Biochemist: The site features an arginine on a helix, near a patch of hydrophobic side chains. It belongs to a LuxR C-terminal-related transcriptional regulator from Pandoraea, possibly just one domain, and our binder is a nanobody, numbered sequentially along its chain.

Target: MSVRENEVFHMLVDGLAVNEVAHALHLSERTVTSHVMQILHKLALGDCADLIGYAVRHGLVDEGTEGAV

Starting nanobody: EVKLVESGGGLVQPGGSLRLSCAASGSIGIFDIMGWYRQTPGKQRDLVADIDRDGSTNYGDSVKGRFTISRDNTKNTVYLQMNSLKPEDTAVYYCYGFTYSGGPYWGQGTQVTVSS

Backbone model:
Amino acid sequence: MSVRENEVFHMLVDGLAVNEVAHALHLSERTVTSHVMQILHKLALGDCADLIGYAVRHGLVDEGTEGAV
Amino acid sequence: EVKLVESGGGLVQPGGSLRLSCAASGSIGIFDIMGWYRQTPGKQRDLVADIDRDGSTNYGDSVKGRFTISRDNTKNTVYLQMNSLKPEDTAVYYCYGFTYSGGPYWGQGTQVTVSS
């Protein structure tokens, strides 16, 4: 995955919607949608639920969600 | 419950035409983007075309000039007119709808076969 796709991936796993990702990265929603679809394609996944499941199975969520507390 | 139902696939000769339809039903409202991907055996899905609410379109390089996507927001339906079909267009065509708040929703796929 590219650097931009990896940024989008982690935001989606954190629960951000496409419009929120678009705002944070200063991109259009259409562009972020293209990144979402490309990420799903590269990981052989069908939708955003599969993406979150992928992240959970590979331990990619607990480092980002564990905050200071 | 959200459902996407494809229709219009089938067998066609090279140079022929087909028109795919995909109707969305359920309590999802109007999709921000609707479109199609296609998948051949042993390959990943490739973008065919999509269209946003304003009618702005995006096409895969291999289908530009031959395929035309359109949508009817009053029916929450997307259409793909496929002209000048080639054997390379043979694939399962999956309709999708995308909401910026929820991501993609997929249909079950319809087979398109271009063979003499």
């Amino acid at each position: 995955m590219s650097v931009r796709e990896n940024e989008v991936f982690h935001m989606l796993v954190d629960g951000l919607a496409v419009n929120e990702v678009a705002h944070a990265l200063h991109l259009s929603e259409r562009t972020v949608t293209s990144h979402v679809m490309q990420i799903l394609h590269k990981l052989a996944l069908g939708d955003c639920a599969d993406l979150i499941g992928y992240a959970v199975r590979h331990g990619l969520v607990d480092e980002g969600t564990e905050g200071a507390v | 419950e959200v459902k996407l139902v494809e229709s219009g696939g089938g067998l066609v000769q090279p140079g022929g035409s087909l028109r795919l339809s995909c109707a969305a039903s359920g309590s999802i409202g109007i999709f921000d983007i609707m479109g199609w991907y296609r998948q051949t055996p042993g390959k990943q899905r490739d973008l065919v075309a999509d269209i946003d609410r304003d009618g702005s379109t995006n096409y895969g390089d291999s289908v530009k000039g031959r395929f035309t996507i359109s949508r009817d927001n009053t029916k929450n339906t997307v259409y793909l007119q496929m002209n000048s079909l080639k054997p390379e267009d043979t694939a399962v065509y999956y309709c999708y709808g995308f909401t910026y708040s929820g991501g993609p929703y997929w249909g079950q796929g319809t087979q398109v076969t271009v063979s003499s």

Structural biologist: All structures and outcomes here are computed, not measured. That arginine is the target's Arg30, salt-bridged to the binder's Asp50 and Asp52 in CDR2. The binder's CDR3 covers the target's Val18, Thr33, Val36, Met37 and Leu40.

Biochemist: Should I51Q with F98N and Y100K be avoided?

Structural biologist: Yes, predicted binding drops, and no reliable pose emerges. The binder's Ile51 only grazed the target, but Phe98 covered target Val18, Thr33, Val36 and Met37, while Tyr100 lay against Val18 and Glu29. Polar replacements probably suit that largely greasy surface poorly.

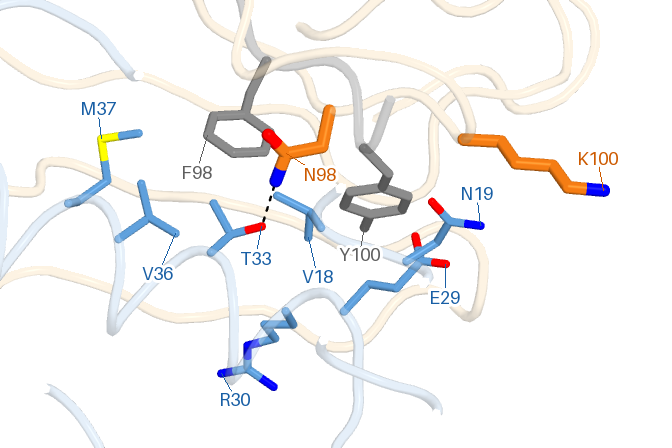
F98N and Y100K near target Val18, Glu29 and Met37, with old side chains gray, new ones orange and target residues blue. These views use one predicted model apiece and draw its polar contacts as dashes; the discussion ignores those that don't recur across predictions.

Biochemist: Would Y100W with S101L make a stronger or weaker candidate?

Structural biologist: Weaker, the prediction suggests, with no dependable pose. Binder Tyr100 also shared a backbone hydrogen bond with target Val18, and Ser101 brushed target Ala17. The larger side chains may not fit there.

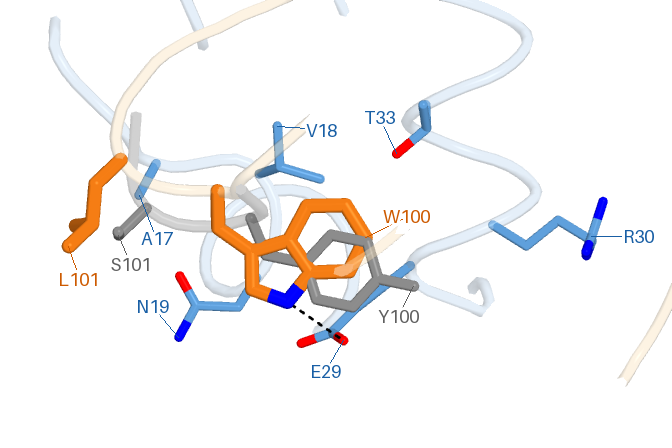
Y100W and S101L beside target Ala17, Val18 and Glu29.

Biochemist: Is I33L with D52N and Y100L better, worse or the same as the running best?

Structural biologist: Predicted worse, and its placement is uncertain. Binder Ile33, in CDR1, rested on target Arg30 and Thr33. This mutant reshapes that side chain, removes a charge facing Arg30 and loses the ring at 100. Any of these could matter.

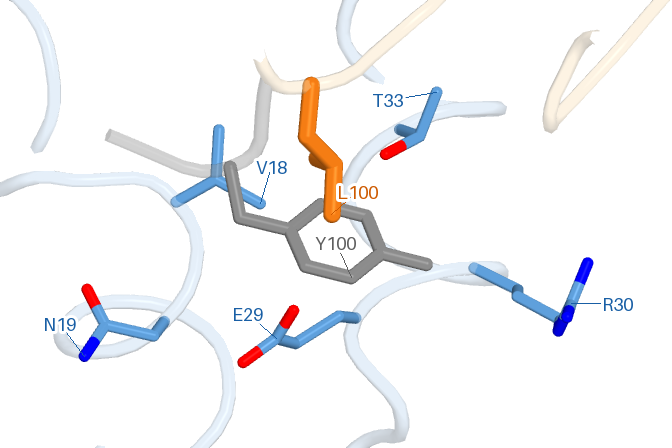
Y100L near target Val18 and Glu29.

Biochemist: Should we avoid Y100F with G102R?

Structural biologist: Not necessarily; the pair is computed to be about neutral. Binder Phe100 still lies against target Val18 and Glu29, though without the backbone bond, so the hydroxyl seems dispensable. Binder Arg102 merely skims target Asp47 and Cys48, where glycine had no steady contact.

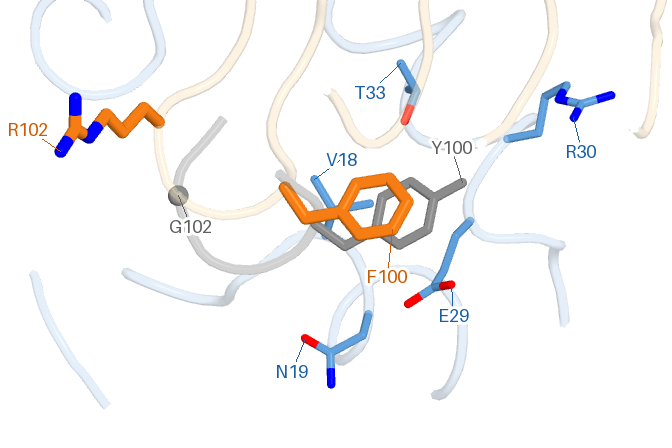
Y100F and G102R, with target Val18 and Glu29.

Biochemist: Stronger or weaker with I33T, D52N and Y100L?

Structural biologist: Weaker in the model, with no trustworthy pose. Threonine fails as leucine did at binder position 33, so suspicion falls on the shared mutations, which remove a salt bridge and an aromatic contact.

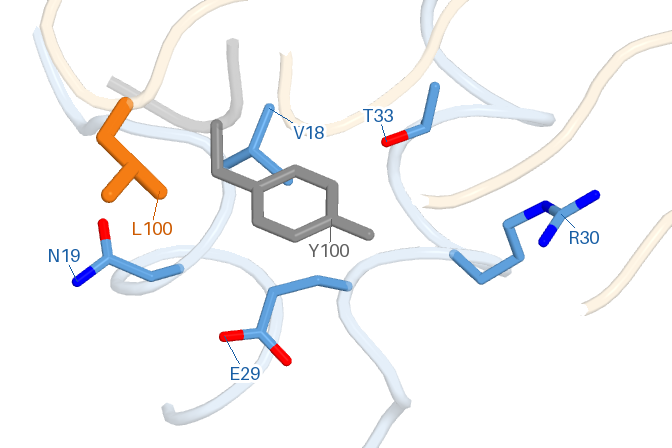
Y100L laid onto the earlier design's pose, near target Val18 and Glu29.

Biochemist: How does N58L with P104S compare with the running best?

Structural biologist: It's predicted far worse, and doesn't dock convincingly. Binder Asn58 hardly reached target Arg30, but Pro104 sat against target Met37, Leu40 and Asp47. Serine would give up both nonpolar contact and loop stiffness.

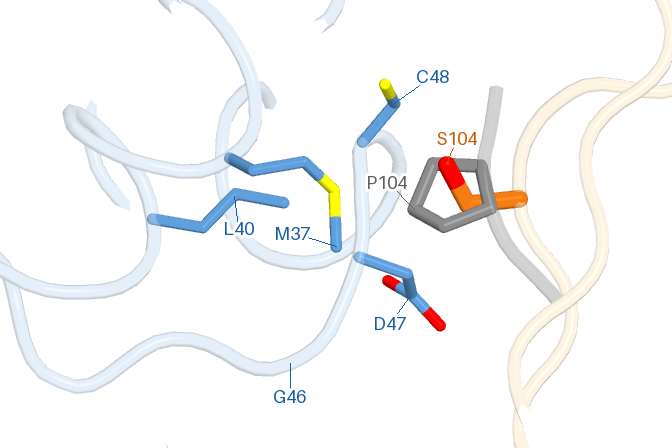
P104S laid onto the earlier design's pose, by target Met37, Leu40 and Asp47.

Biochemist: Is I33V with S56A one to avoid?

Structural biologist: Not necessarily; predicted binding hardly changes. The shorter Val33 only grazes target Arg30 and loses target Thr33. Binder Ala56 keeps serine's hydrogen bond to Arg30, which comes from the backbone and needs no hydroxyl.

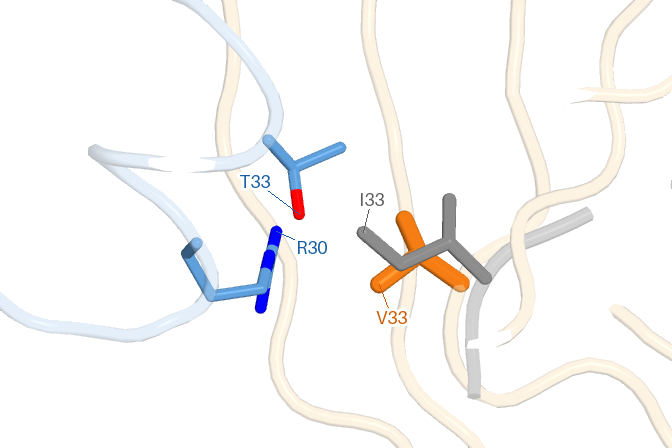
I33V beside target Arg30 and Thr33.

Biochemist: Would N58W, Y100F and S101T be stronger or weaker?

Structural biologist: Stronger, by prediction, so this becomes the running best. Binder Trp58 now lies against target Arg30, plausibly a cation–π pairing. Phe100 keeps its backbone bond and adds target Asn19, Thr101 brushes target Ala17 and Cys48, and Gly102 gains a backbone bond with Cys48. Meanwhile binder Ile33 leaves Arg30, and framework Gln44 and Arg45 leave target His41. No single mutation can claim the gain.

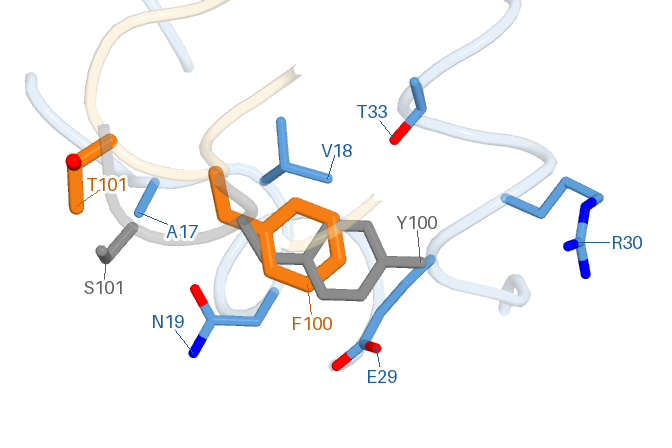
Y100F and S101T near target Ala17, Val18, Asn19 and Glu29.

Biochemist: On that background, is Y96R with F100Y better, worse or the same?

Structural biologist: Far worse in the prediction, with no settled pose. Tyrosine at 100 was tolerated originally, so I suspect Arg96, which puts a charge where the binder's Tyr96 met the target's nonpolar Met37.

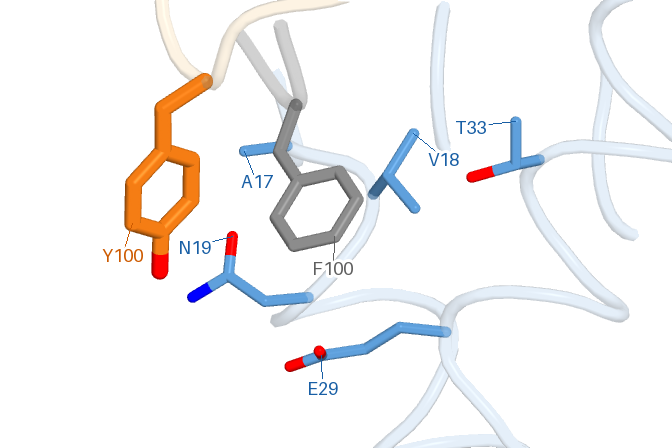
F100Y laid onto the earlier design's pose, near target Val18, Asn19 and Glu29.

Biochemist: Should D52Q with G103K be avoided?

Structural biologist: Yes, modelled binding falls sharply and the pose is unresolved. Binder Asp52 by now only skims target Arg30, as Gly103 does target Cys48, so contacts explain little. The loop may need glycine's flexibility.

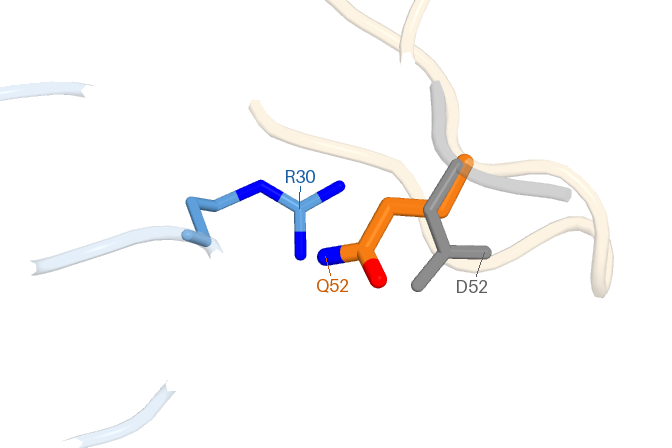
D52Q laid onto the earlier design's pose, beside target Arg30.

Biochemist: Is S56R with P104L a stronger or weaker candidate?

Structural biologist: Much weaker, computationally, with no reliable placement. Binder Arg56 would bring positive charge toward target Arg30. Leucine at 104 stays hydrophobic, but may not reproduce proline's fit against target Met37 and Leu40.

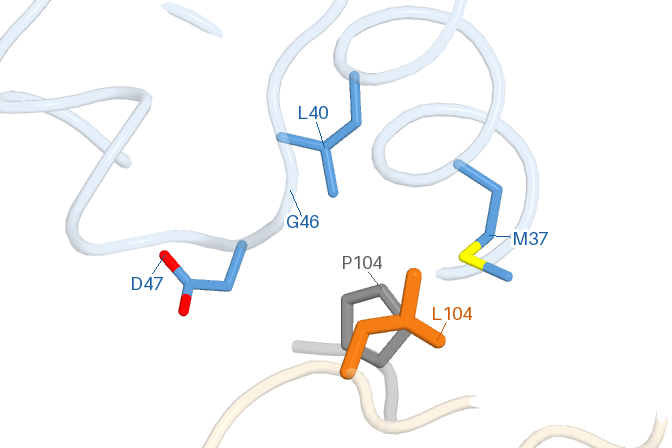
P104L laid onto the earlier design's pose, by target Met37 and Leu40.

Biochemist: Where do D50E, D52Y and F100Y stand against the running best?

Structural biologist: Far below it in predicted binding, without a credible pose. Glutamate keeps the charge of binder Asp50, but its extra length could misalign the salt bridge to target Arg30. Tyr52 also adds bulk nearby, so the cause is unclear.

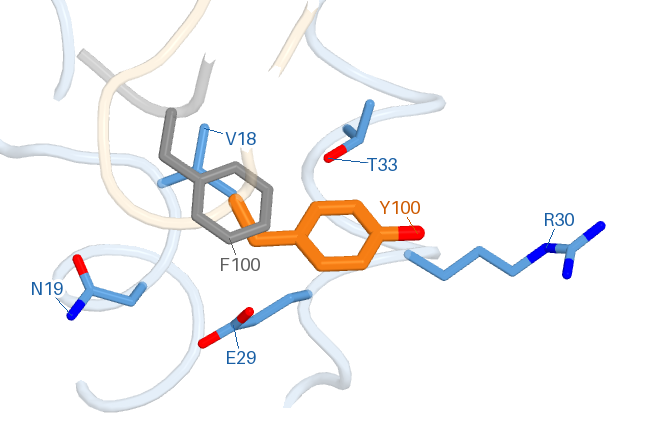
F100Y near target Val18, Asn19 and Glu29.

Biochemist: Should we steer clear of F100K with P104M?

Structural biologist: Yes, expected binding plunges, and no pose is convincing. Flexible chains replace two binder rings, one against target Val18, Asn19 and Glu29, the other against Met37 and Leu40. Lysine might pair with Glu29, but nothing suggests that compensates.

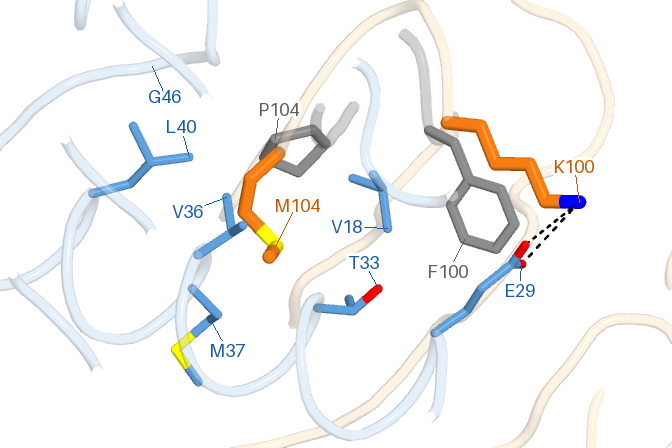
F100K and P104M, with target Val18, Glu29, Met37 and Leu40.

Biochemist: Stronger or weaker with D50E and G103L?

Structural biologist: Predicted much weaker, with no dependable docking. The binder's salt bridge to target Arg30 may be strained, or its loop crowded near target Cys48. Both positions have now fared badly twice, though never mutated alone.

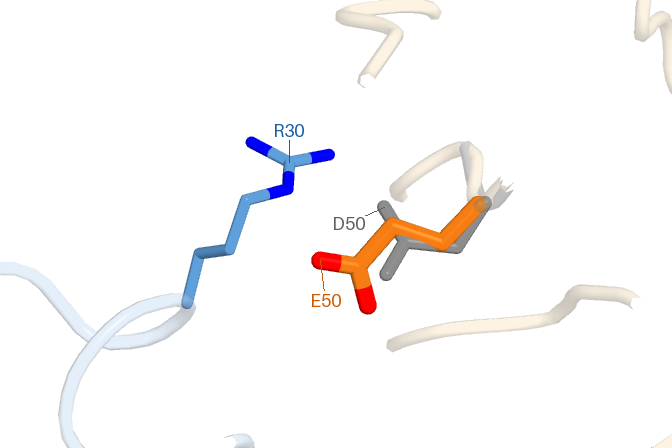
D50E laid onto the earlier design's pose, beside target Arg30.

Biochemist: Is I33M with T99Y better, worse or the same?

Structural biologist: Better, the model says, and both mutations carry forward. Binder Met33 rests on target Arg30, whereas isoleucine had been on target Thr33; its longer, pliable chain may suit arginine's aliphatic stem. Position 99 has no steady contact before or after, so any contribution is unexplained. Binder Tyr37 loses its contact with target Met37.

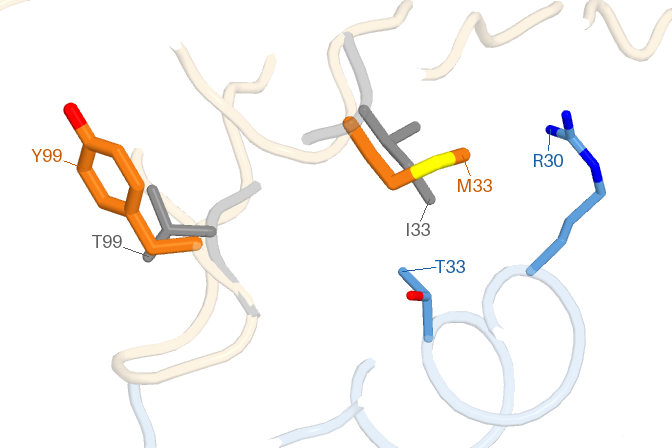
I33M and T99Y, with target Arg30 and Thr33.

Biochemist: Should Y96L with G102Y be avoided?

Structural biologist: No, predicted binding rises, making this the running best. Binder Leu96 keeps the contact with target Met37, so a nonpolar side chain seems sufficient there. Tyr102 retains the backbone bond with target Cys48, and binder Gln44 returns to target His41. These contacts don't reveal which mutation helps.

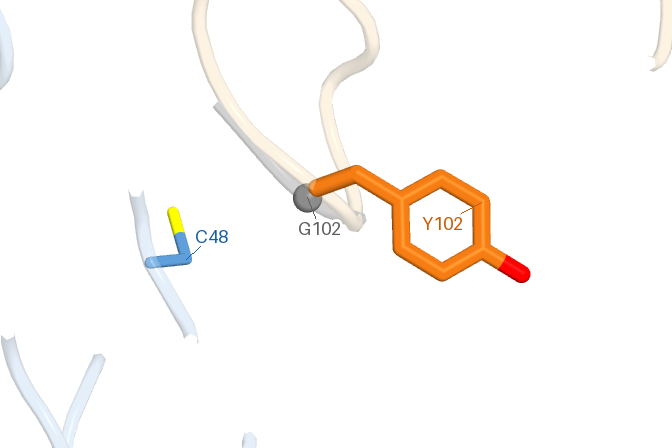
G102Y beside target Cys48.

Biochemist: Would S56P, F100L and T101Y be stronger or weaker?

Structural biologist: Far weaker by prediction, with no reliable pose. Proline could distort the binder backbone that bonds to target Arg30, Leu100 loses the ring against target Val18, and Tyr101 adds bulk near target Ala17 and Cys48.

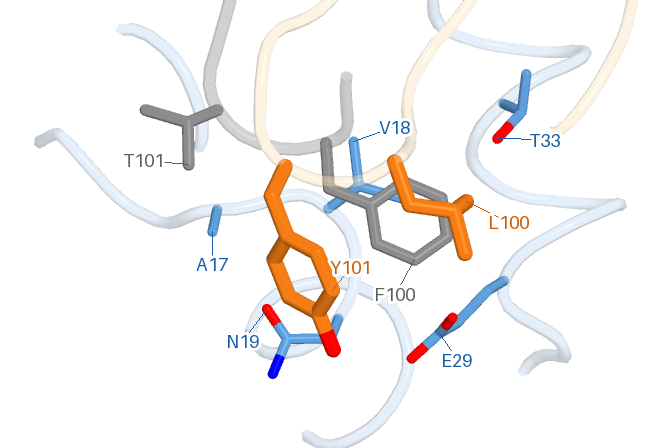
F100L and T101Y near target Ala17, Val18 and Glu29.

Biochemist: Which design is best overall?

Structural biologist: The one carrying I33M, N58W, Y96L, T99Y, Y100F, S101T and G102Y. It's predicted to be far better than the start, though its interface is only moderately confident.

Final nanobody: EVKLVESGGGLVQPGGSLRLSCAASGSIGIFDMMGWYRQTPGKQRDLVADIDRDGSTWYGDSVKGRFTISRDNTKNTVYLQMNSLKPEDTAVYYCLGFYFTYGPYWGQGTQVTVSS

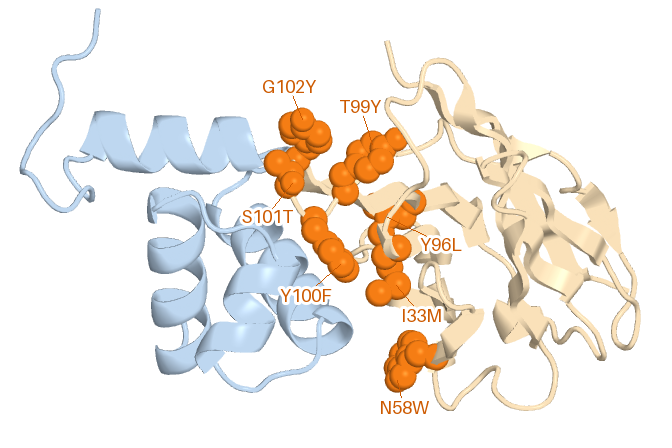
The final complex, with the target pale blue, the binder pale orange and side chains that differ from the start as orange spheres.

Biochemist: So what does this target want from a binder?

Structural biologist: Around target Arg30, the predictions favor Asp50 for the salt bridge, Met33 and Trp58 for packing, and a small residue at 56 offering its backbone. Over the hydrophobic patch around target Met37, they favor the binder's Leu96, Phe98, Pro104 and Trp106. Phe100 suits target Val18, and backbone bonds from binder positions 100 and 102 appear to anchor the loop to Val18 and Cys48.

They disfavor charge at binder position 96, a polar residue at 98, anything tried beyond phenylalanine or tyrosine at 100, bulk at 101, arginine or proline at 56, and replacing Asp50, Asp52, Gly103 or Pro104. Every mutant combined mutations, so each single-position preference remains an inference.